# A nanobody against the strand surface of a ribonuclease P protein

The nanobody covers a patch of β-strands, an adjoining helix and nearby loops on the ribonuclease P protein component from a Patescibacteria bacterium. Every structure and change in binding described here comes from computation, not experiment.

Target: MLKKINIIRLKKEFEEIRTRGEIHQSPIFGLVTLDIRSEGESRFGFVISKKISKKAVVRNKIRRLLAESVRVNLKNIKKGYLVLFLVKKEIIGMKFGEVETEVKRMFERMGIKKQEKRLGVEG

Starting nanobody: QVQLVESGGGSVQAGGSLRLSCAASGYTSNIFEIAWFRQAPGKGDERVAVIIIDYDIMNYADSVKGRFTISQDNAKNTVYLQMNSLKPEDTALYYCASSSFDRSGEEYTNWGQGTQVTVSS

The two are predicted to dock like this:
Amino acid sequence: MLKKINIIRLKKEFEEIRTRGEIHQSPIFGLVTLDIRSEGESRFGFVISKKISKKAVVRNKIRRLLAESVRVNLKNIKKGYLVLFLVKKEIIGMKFGEVETEVKRMFERMGIKKQEKRLGVEG
Amino acid sequence: QVQLVESGGGSVQAGGSLRLSCAASGYTSNIFEIAWFRQAPGKGDERVAVIIIDYDIMNYADSVKGRFTISQDNAKNTVYLQMNSLKPEDTALYYCASSSFDRSGEEYTNWGQGTQVTVSS
Repeated sequence: MLKKINIIRLKKEFEEIRTRGEIHQSPIFGLVTLDIRSEGESRFGFVISKKISKKAVVRNKIRRLLAESVRVNLKNIKKGYLVLFLVKKEIIGMKFGEVETEVKRMFERMGIKKQEKRLGVEG
Repeated sequence: QVQLVESGGGSVQAGGSLRLSCAASGYTSNIFEIAWFRQAPGKGDERVAVIIIDYDIMNYADSVKGRFTISQDNAKNTVYLQMNSLKPEDTALYYCASSSFDRSGEEYTNWGQGTQVTVSS
């Protein structure tokens, strides 16, 4: 589970990202990102419309997959960002590895991933 | 399928305002986002504004920030582009495009025909 400090919770944060955020697209979600020029922890939100599924259990499963994808990669993510995930139907039925791969790809493309610290090849 | 029809274009002097409309019909419940693009003479396409319908999340190109406002009226399935403080360089064919919740790998699946905006000095 993502810690409370890494979750978008304030109305002000949602308003800022809603009006100032940069929108990026992937096949399975849209991402809205905002660099708030802060040394504070990056914060994440996960929005799953009822259009994705009318079943709350399905929406909660998707939310947990995305949140876990962020959690396991959190140390590799720059600080000072607000990031909002807007889910598309193509995510339904995807496995964790597939979701995590796309989350990592998008974080790198958007430039919010820290540099790799490893030297040499690892299998 | 989704159809998009633009209206509200025309001629206006610099400093003036116009309001464009993008009316959506068909399977509008599957629309994820609507974007306004413009094609100016001798230039490539530019996405000037985007609204993510269900979330009311908006984004603008730097060239139009503070002057253009995208909005929606969900009851009418219509998205608006309010264009204020217009400049001659805003002269272009303006058209809207939509993406869907259902389509993987495609950014925009439906395109309108466009409406001409001409801003004179």

Nanobody numbering runs sequentially along the chain. Each round is compared with the parent sequence, meaning the best design so far.

## CDR2 on the strands, with neighboring loops

Round 1 tries I52W/S104N. In the binder, Ile52 rests on target Ile23 and Leu86, and Ser104 lies against target Glu90. The pair is computed to be unfavorable. No reliable complex emerges. Tryptophan may be too bulky for this hydrophobic contact, though either substitution could be responsible.

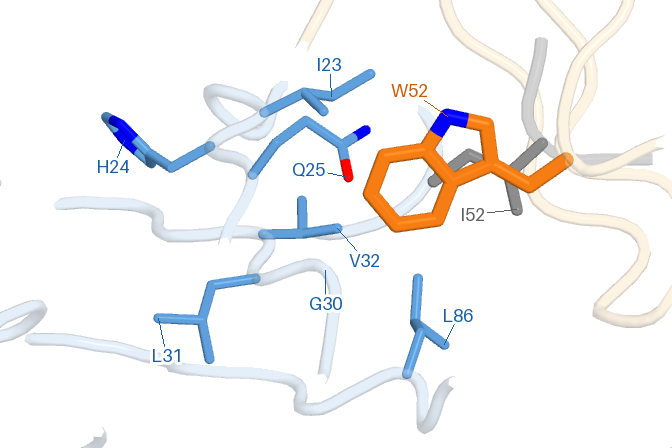
I52W near target Ile23, Val32 and Leu86, with the old side chain gray, the new one orange and target residues blue. In every panel, a dashed line is a polar contact in that particular model; the text follows the consensus of the predictions, so the two can differ.

Round 2 combines I31T/V50L/Y55W. Binder Ile31 grazes target Lys51, and Val50 sits on target Ile23. Tyr55 covers target Val47, Ser49 and Leu86 and hydrogen-bonds to the Ser49 backbone. The variant is predicted to bind more weakly. Its placement is uncertain, so crowding from the two larger side chains is only a guess.

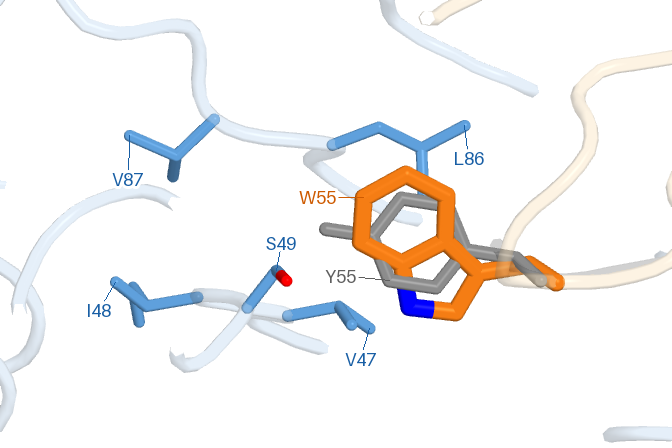
Y55W beside target Val47, Ser49 and Leu86.

Round 3 makes S29N in CDR1, where the serine's backbone hydrogen-bonds to target Lys51. The calculation is essentially neutral, and the parent sequence stays. Asparagine keeps the same bond, as expected when the contact uses the main chain.

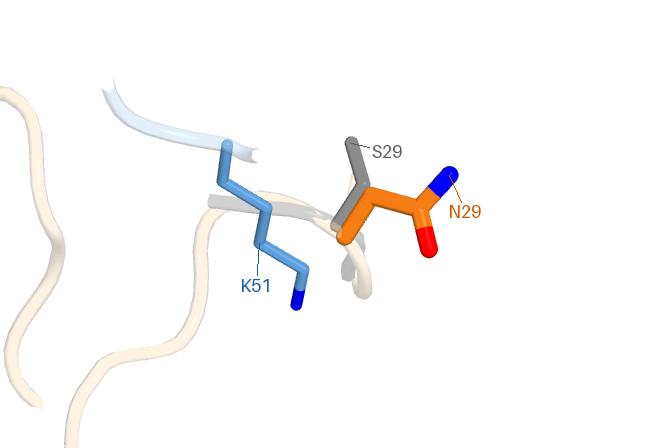
S29N next to target Lys51.

In round 4, S104E replaces the CDR3 serine lying against target Glu90. The result is a predicted loss. The model cannot place this variant with confidence, but a longer, acidic side chain could crowd the site or repel Glu90.

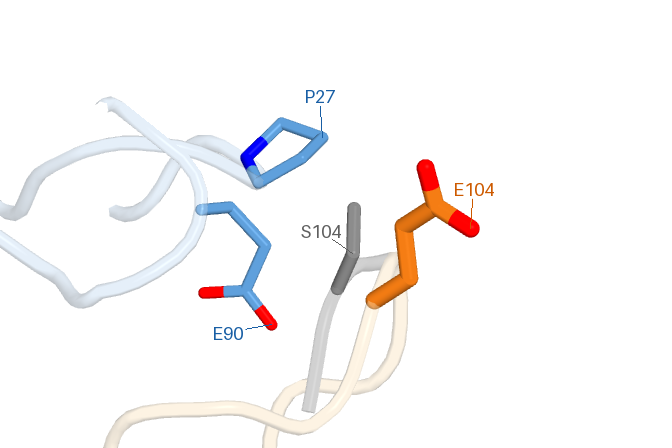
S104E with target Pro27 and Glu90.

Round 5 tests Y55K, removing the ring that spans target Val47, Ser49 and Leu86. It scores below the parent sequence. There is no dependable geometry to inspect, although a flexible, charged lysine is probably a poor cover for valine and leucine.

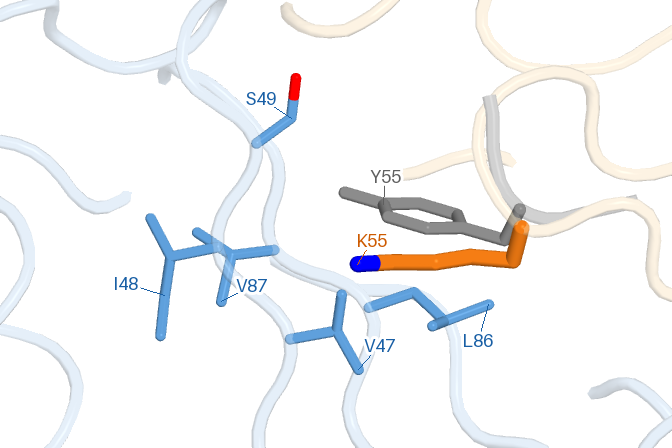
Y55K, overlaid on the parent's pose, near target Val47, Ser49 and Leu86.

Round 6 brings I52V/D54G/S100H/D102S. Binder Ile52 contacts target Ile23 and Leu86, while Asp54 hydrogen-bonds to target Ser49 and forms a salt bridge with Lys51. Ser100 has no steady partner, and Asp102 only brushes target Lys89 and Glu90. The set is favored by the calculation and becomes the parent sequence.

Val52 keeps both hydrophobic contacts, Gly54 has no lasting ones, His100 bonds through its backbone to target Lys88, and Ser102 skims target Gln25. Binder Phe32 and Ser99 pick up Gln25, and Ile57 reaches target Ile23. Meanwhile, the binder's Ser29 and Glu33 hydrogen bonds disappear, as does its Asp56 salt bridge to target Arg18. The binder seems to shift toward the strand carrying Ile23 and Gln25, but no single substitution can be credited.

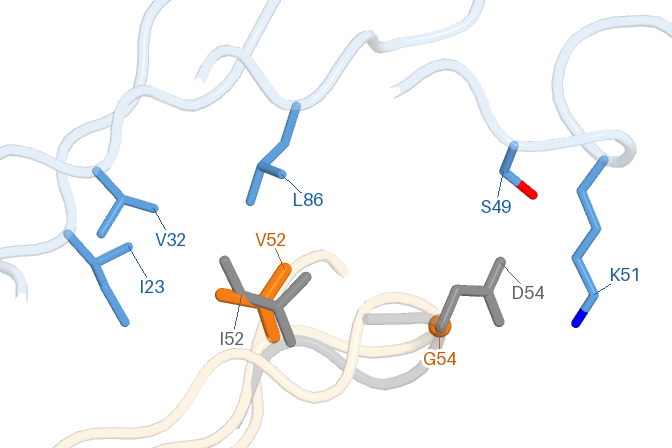
I52V and D54G with target Ile23, Ser49, Lys51 and Leu86.

Round 7 pairs N59G/S104N. Binder Asn59 hydrogen-bonds to the backbone of target Gly21, and Ser104 now sits just within reach of target Arg109. This combination is disfavored by the calculation. The binding mode is unresolved. Glycine cannot make asparagine's side-chain bond, which may matter, but Asn104 could also contribute.

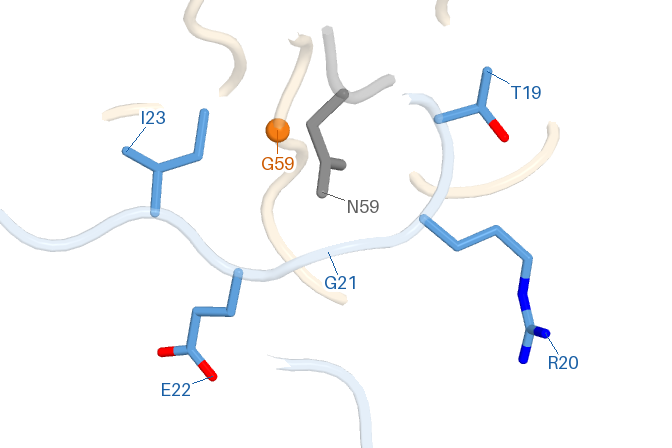
N59G alongside target Arg20, Gly21 and Glu22.

Round 8 makes V52L, changing the valine that rests on target Ile23 and Leu86. The predicted loss is large. No convincing complex is found. Since isoleucine and valine both fit here, the site may need a compact β-branched shape, which leucine and tryptophan lack.

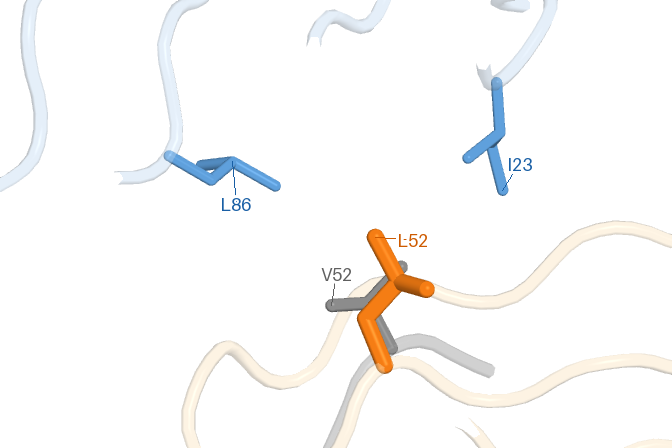
V52L by target Ile23 and Leu86.

## CDR3 and CDR1 around target Gln25

Round 9 introduces F101E/E106D. Binder Phe101 now lies on target Pro27, and Glu106 makes only glancing contact with target Ile23. The variant is predicted to bind more tightly and is carried forward.

Glu101 leans on target Lys88 and bonds to it through its backbone, despite the like charge of target Glu90 nearby. Asp106 sits against target His24 and hydrogen-bonds to both it and the Gln25 backbone. Binder Phe32 gains target Ile23, His100 bonds to Gln25, and Asp56 recovers its Arg18 salt bridge, while Tyr55 leaves target Ser49. The shorter aspartate plausibly suits this polar strand edge, though the two substitutions are not separated.

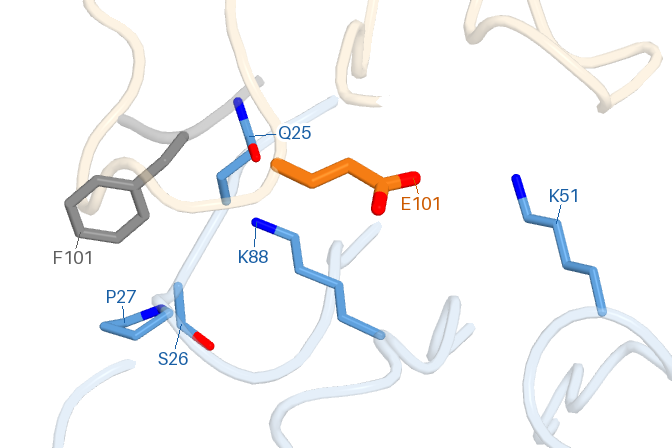
F101E near target Gln25, Pro27 and Lys88.

Round 10 is S104G, removing a side chain that now presses on target Pro27. This is computed to be strongly favorable, giving a new parent sequence. Gly104 only skims target Gln25, Ser26, Pro27 and Lys88, so added contacts hardly explain the gain. More likely, glycine relieves crowding or permits a backbone turn that helps CDR3 settle.

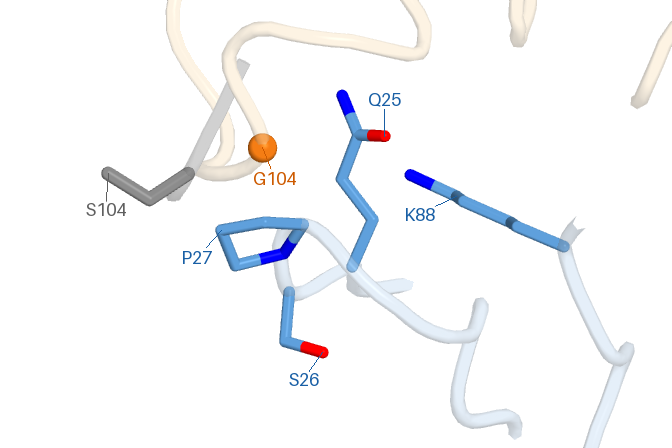
S104G beside target Gln25, Ser26, Pro27 and Lys88.

In round 11, F32Y adds a hydroxyl to the CDR1 ring lying on target Ile23, Gln25, Gly30 and Lys88. The variant scores far below the parent sequence. Tyr32 gains a hydrogen bond to target Glu90 and keeps Gln25 and Lys88, but leaves Ile23 and Gly30. Binder Asp56 also stops leaning on target Arg18, and His100 loses its Gln25 bond. Accommodating the hydroxyl apparently pulls the ring out of its seat.

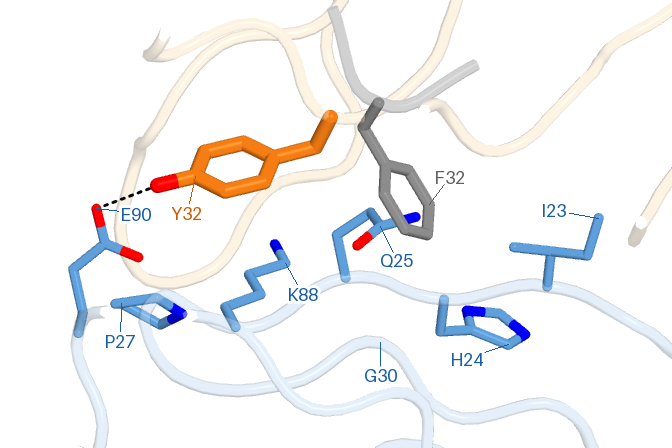
F32Y among target Ile23, Gln25, Gly30, Lys88 and Glu90.

Round 12 combines E33T/S99T/H100S. Binder Glu33 and Ser99 lightly touch target Ile23 and Gln25, respectively, and the His100 backbone bonds to Gln25. The outcome is a predicted gain, and this becomes the parent sequence. The new residues make the same contacts as the old, while binder Phe32 loses target Lys88. The contacts do not explain the improvement.

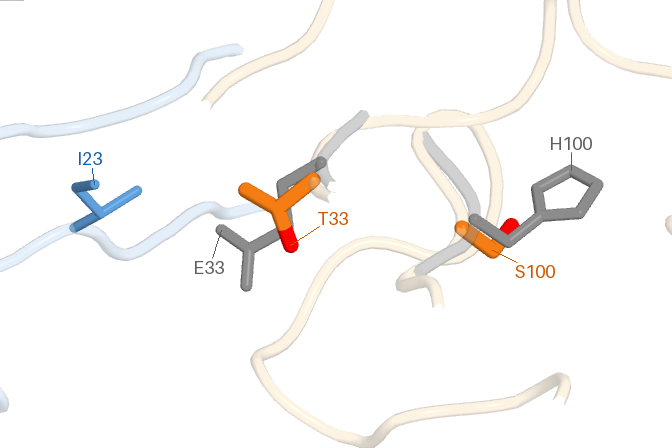
H100S and E33T, shown with target Ile23.

## The aromatic contacts and the CDR3 turn

Round 13 tries Y55F/D106G. Binder Tyr55 covers target Val47 and Leu86. Asp106 holds target His24 and the Gln25 backbone, and by now also forms a salt bridge with target Arg109. The pair is predicted to bind much more weakly. Phe55 keeps the ring's contacts, but Gly106 has no stable partner, and binder Phe32 slips off Leu86. Losing the aspartate's network is the likelier cause, though the missing hydroxyl may count too.

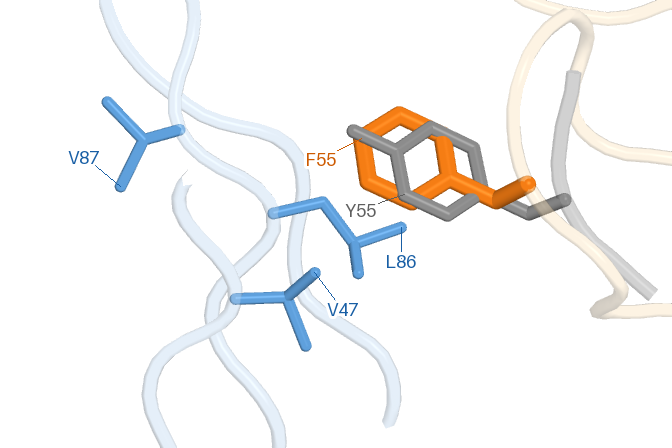
Y55F against target Val47, Leu86 and Val87.

Round 14 makes F32Y/G104W. Binder Phe32 sits on target Ile23, Gln25, Gly30 and Leu86, while Gly104 passes close to target residues 25–27 and Lys88. The calculation strongly disfavors the pair. It yields no trustworthy arrangement. Tyr32 is already unfavorable alone, and tryptophan probably crowds the turn as well.

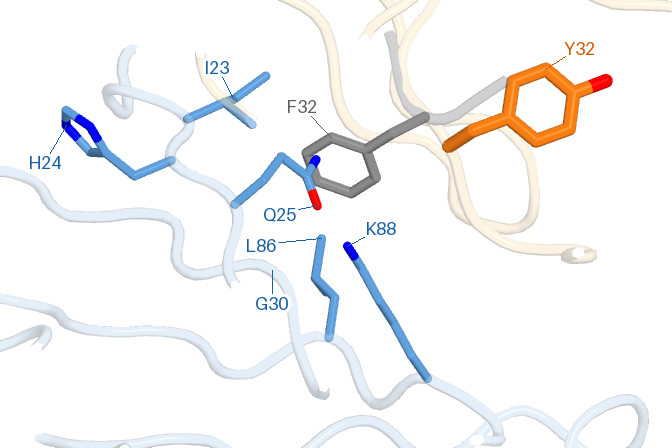
F32Y with target Ile23, Gln25, Gly30 and Leu86.

Round 15 tests Y55F/D56E/G104Y. Binder Tyr55 rests on target Val47 and Leu86, and Gly104 skims the Pro27 loop. Asp56 engages target Arg18 through packing, a backbone hydrogen bond and a salt bridge. Together they give a large predicted loss.

Phe55 keeps its packing, and Glu56 keeps everything but the salt bridge. Tyr104 reaches target Ser26, Pro27, Glu102, Arg105 and Met106, hydrogen-bonding to Glu102. However, binder Asp106 releases target His24, and Phe32 leaves target Leu86. The new ring may gain its contacts by displacing more useful ones, although the other substitutions could share the blame.

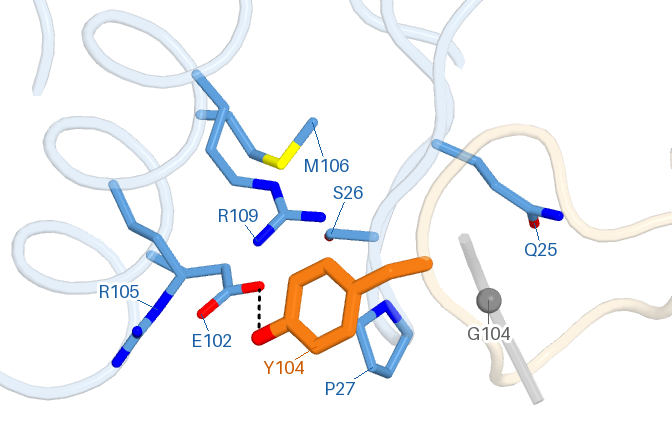
G104Y near target Ser26, Pro27, Glu102, Arg105 and Met106.

Round 16 applies T99Y/E101L/G104N/G105L. Binder Thr99 grazes target Gln25, Glu101 holds target Lys88, Gly104 skirts the Pro27 loop, and Gly105 pairs backbone to backbone with Gln25. The set is computed to be highly unfavorable. The docking is uncertain, but replacing both glycines and adding bulk could well distort CDR3.

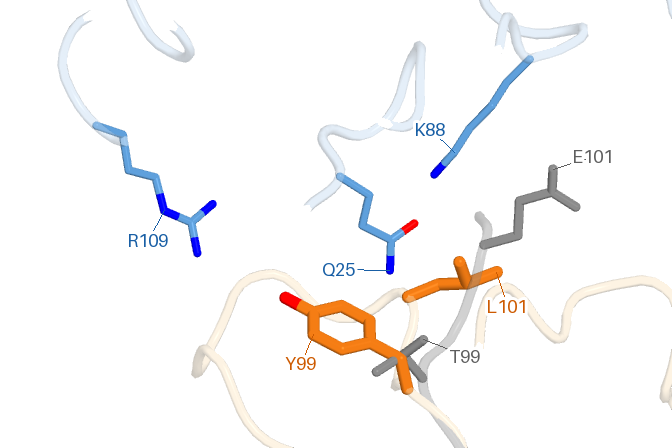
E101L and T99Y, overlaid on the parent's pose, with target Gln25, Lys88 and Arg109.

## The complete interface

The best design is the one from round 12, which accumulates the substitutions of rounds 6, 9, 10 and 12, with position 100 returning to serine. It is predicted to bind much more tightly than the starting nanobody, and its interface is modelled with confidence.

Final nanobody: QVQLVESGGGSVQAGGSLRLSCAASGYTSNIFTIAWFRQAPGKGDERVAVIVIGYDIMNYADSVKGRFTISQDNAKNTVYLQMNSLKPEDTALYYCASTSESRGGDEYTNWGQGTQVTVSS

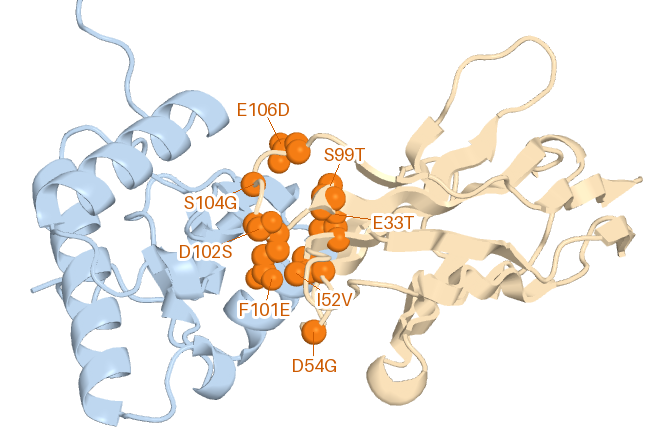
The final complex, with the target pale blue, the binder pale orange and side chains that differ from the start as orange spheres.

The predictions favor close-fitting hydrophobic cover over target Ile23, Val32, Val47 and Leu86. The binder supplies it with phenylalanine at 32, a small β-branched residue at 52, tyrosine at 55 and isoleucine at 57.

Around that core, they favor polar anchors. Binder Asp56 and the Met58 backbone hold target Arg18, Asn59 bonds to target Gly21, and Glu101 meets target Lys88. Asp106 links target His24, Gln25 and Arg109. Glycine at binder position 104 appears to help the backbones of Ser100 and Gly105 lie along Gln25.

The calculations argue against a hydroxyl on the ring at 32, leucine or anything bulky at 52, lysine at 55, and larger side chains at 104. Extra contacts at the rim are not favored when they come at the cost of the central packing or these anchors.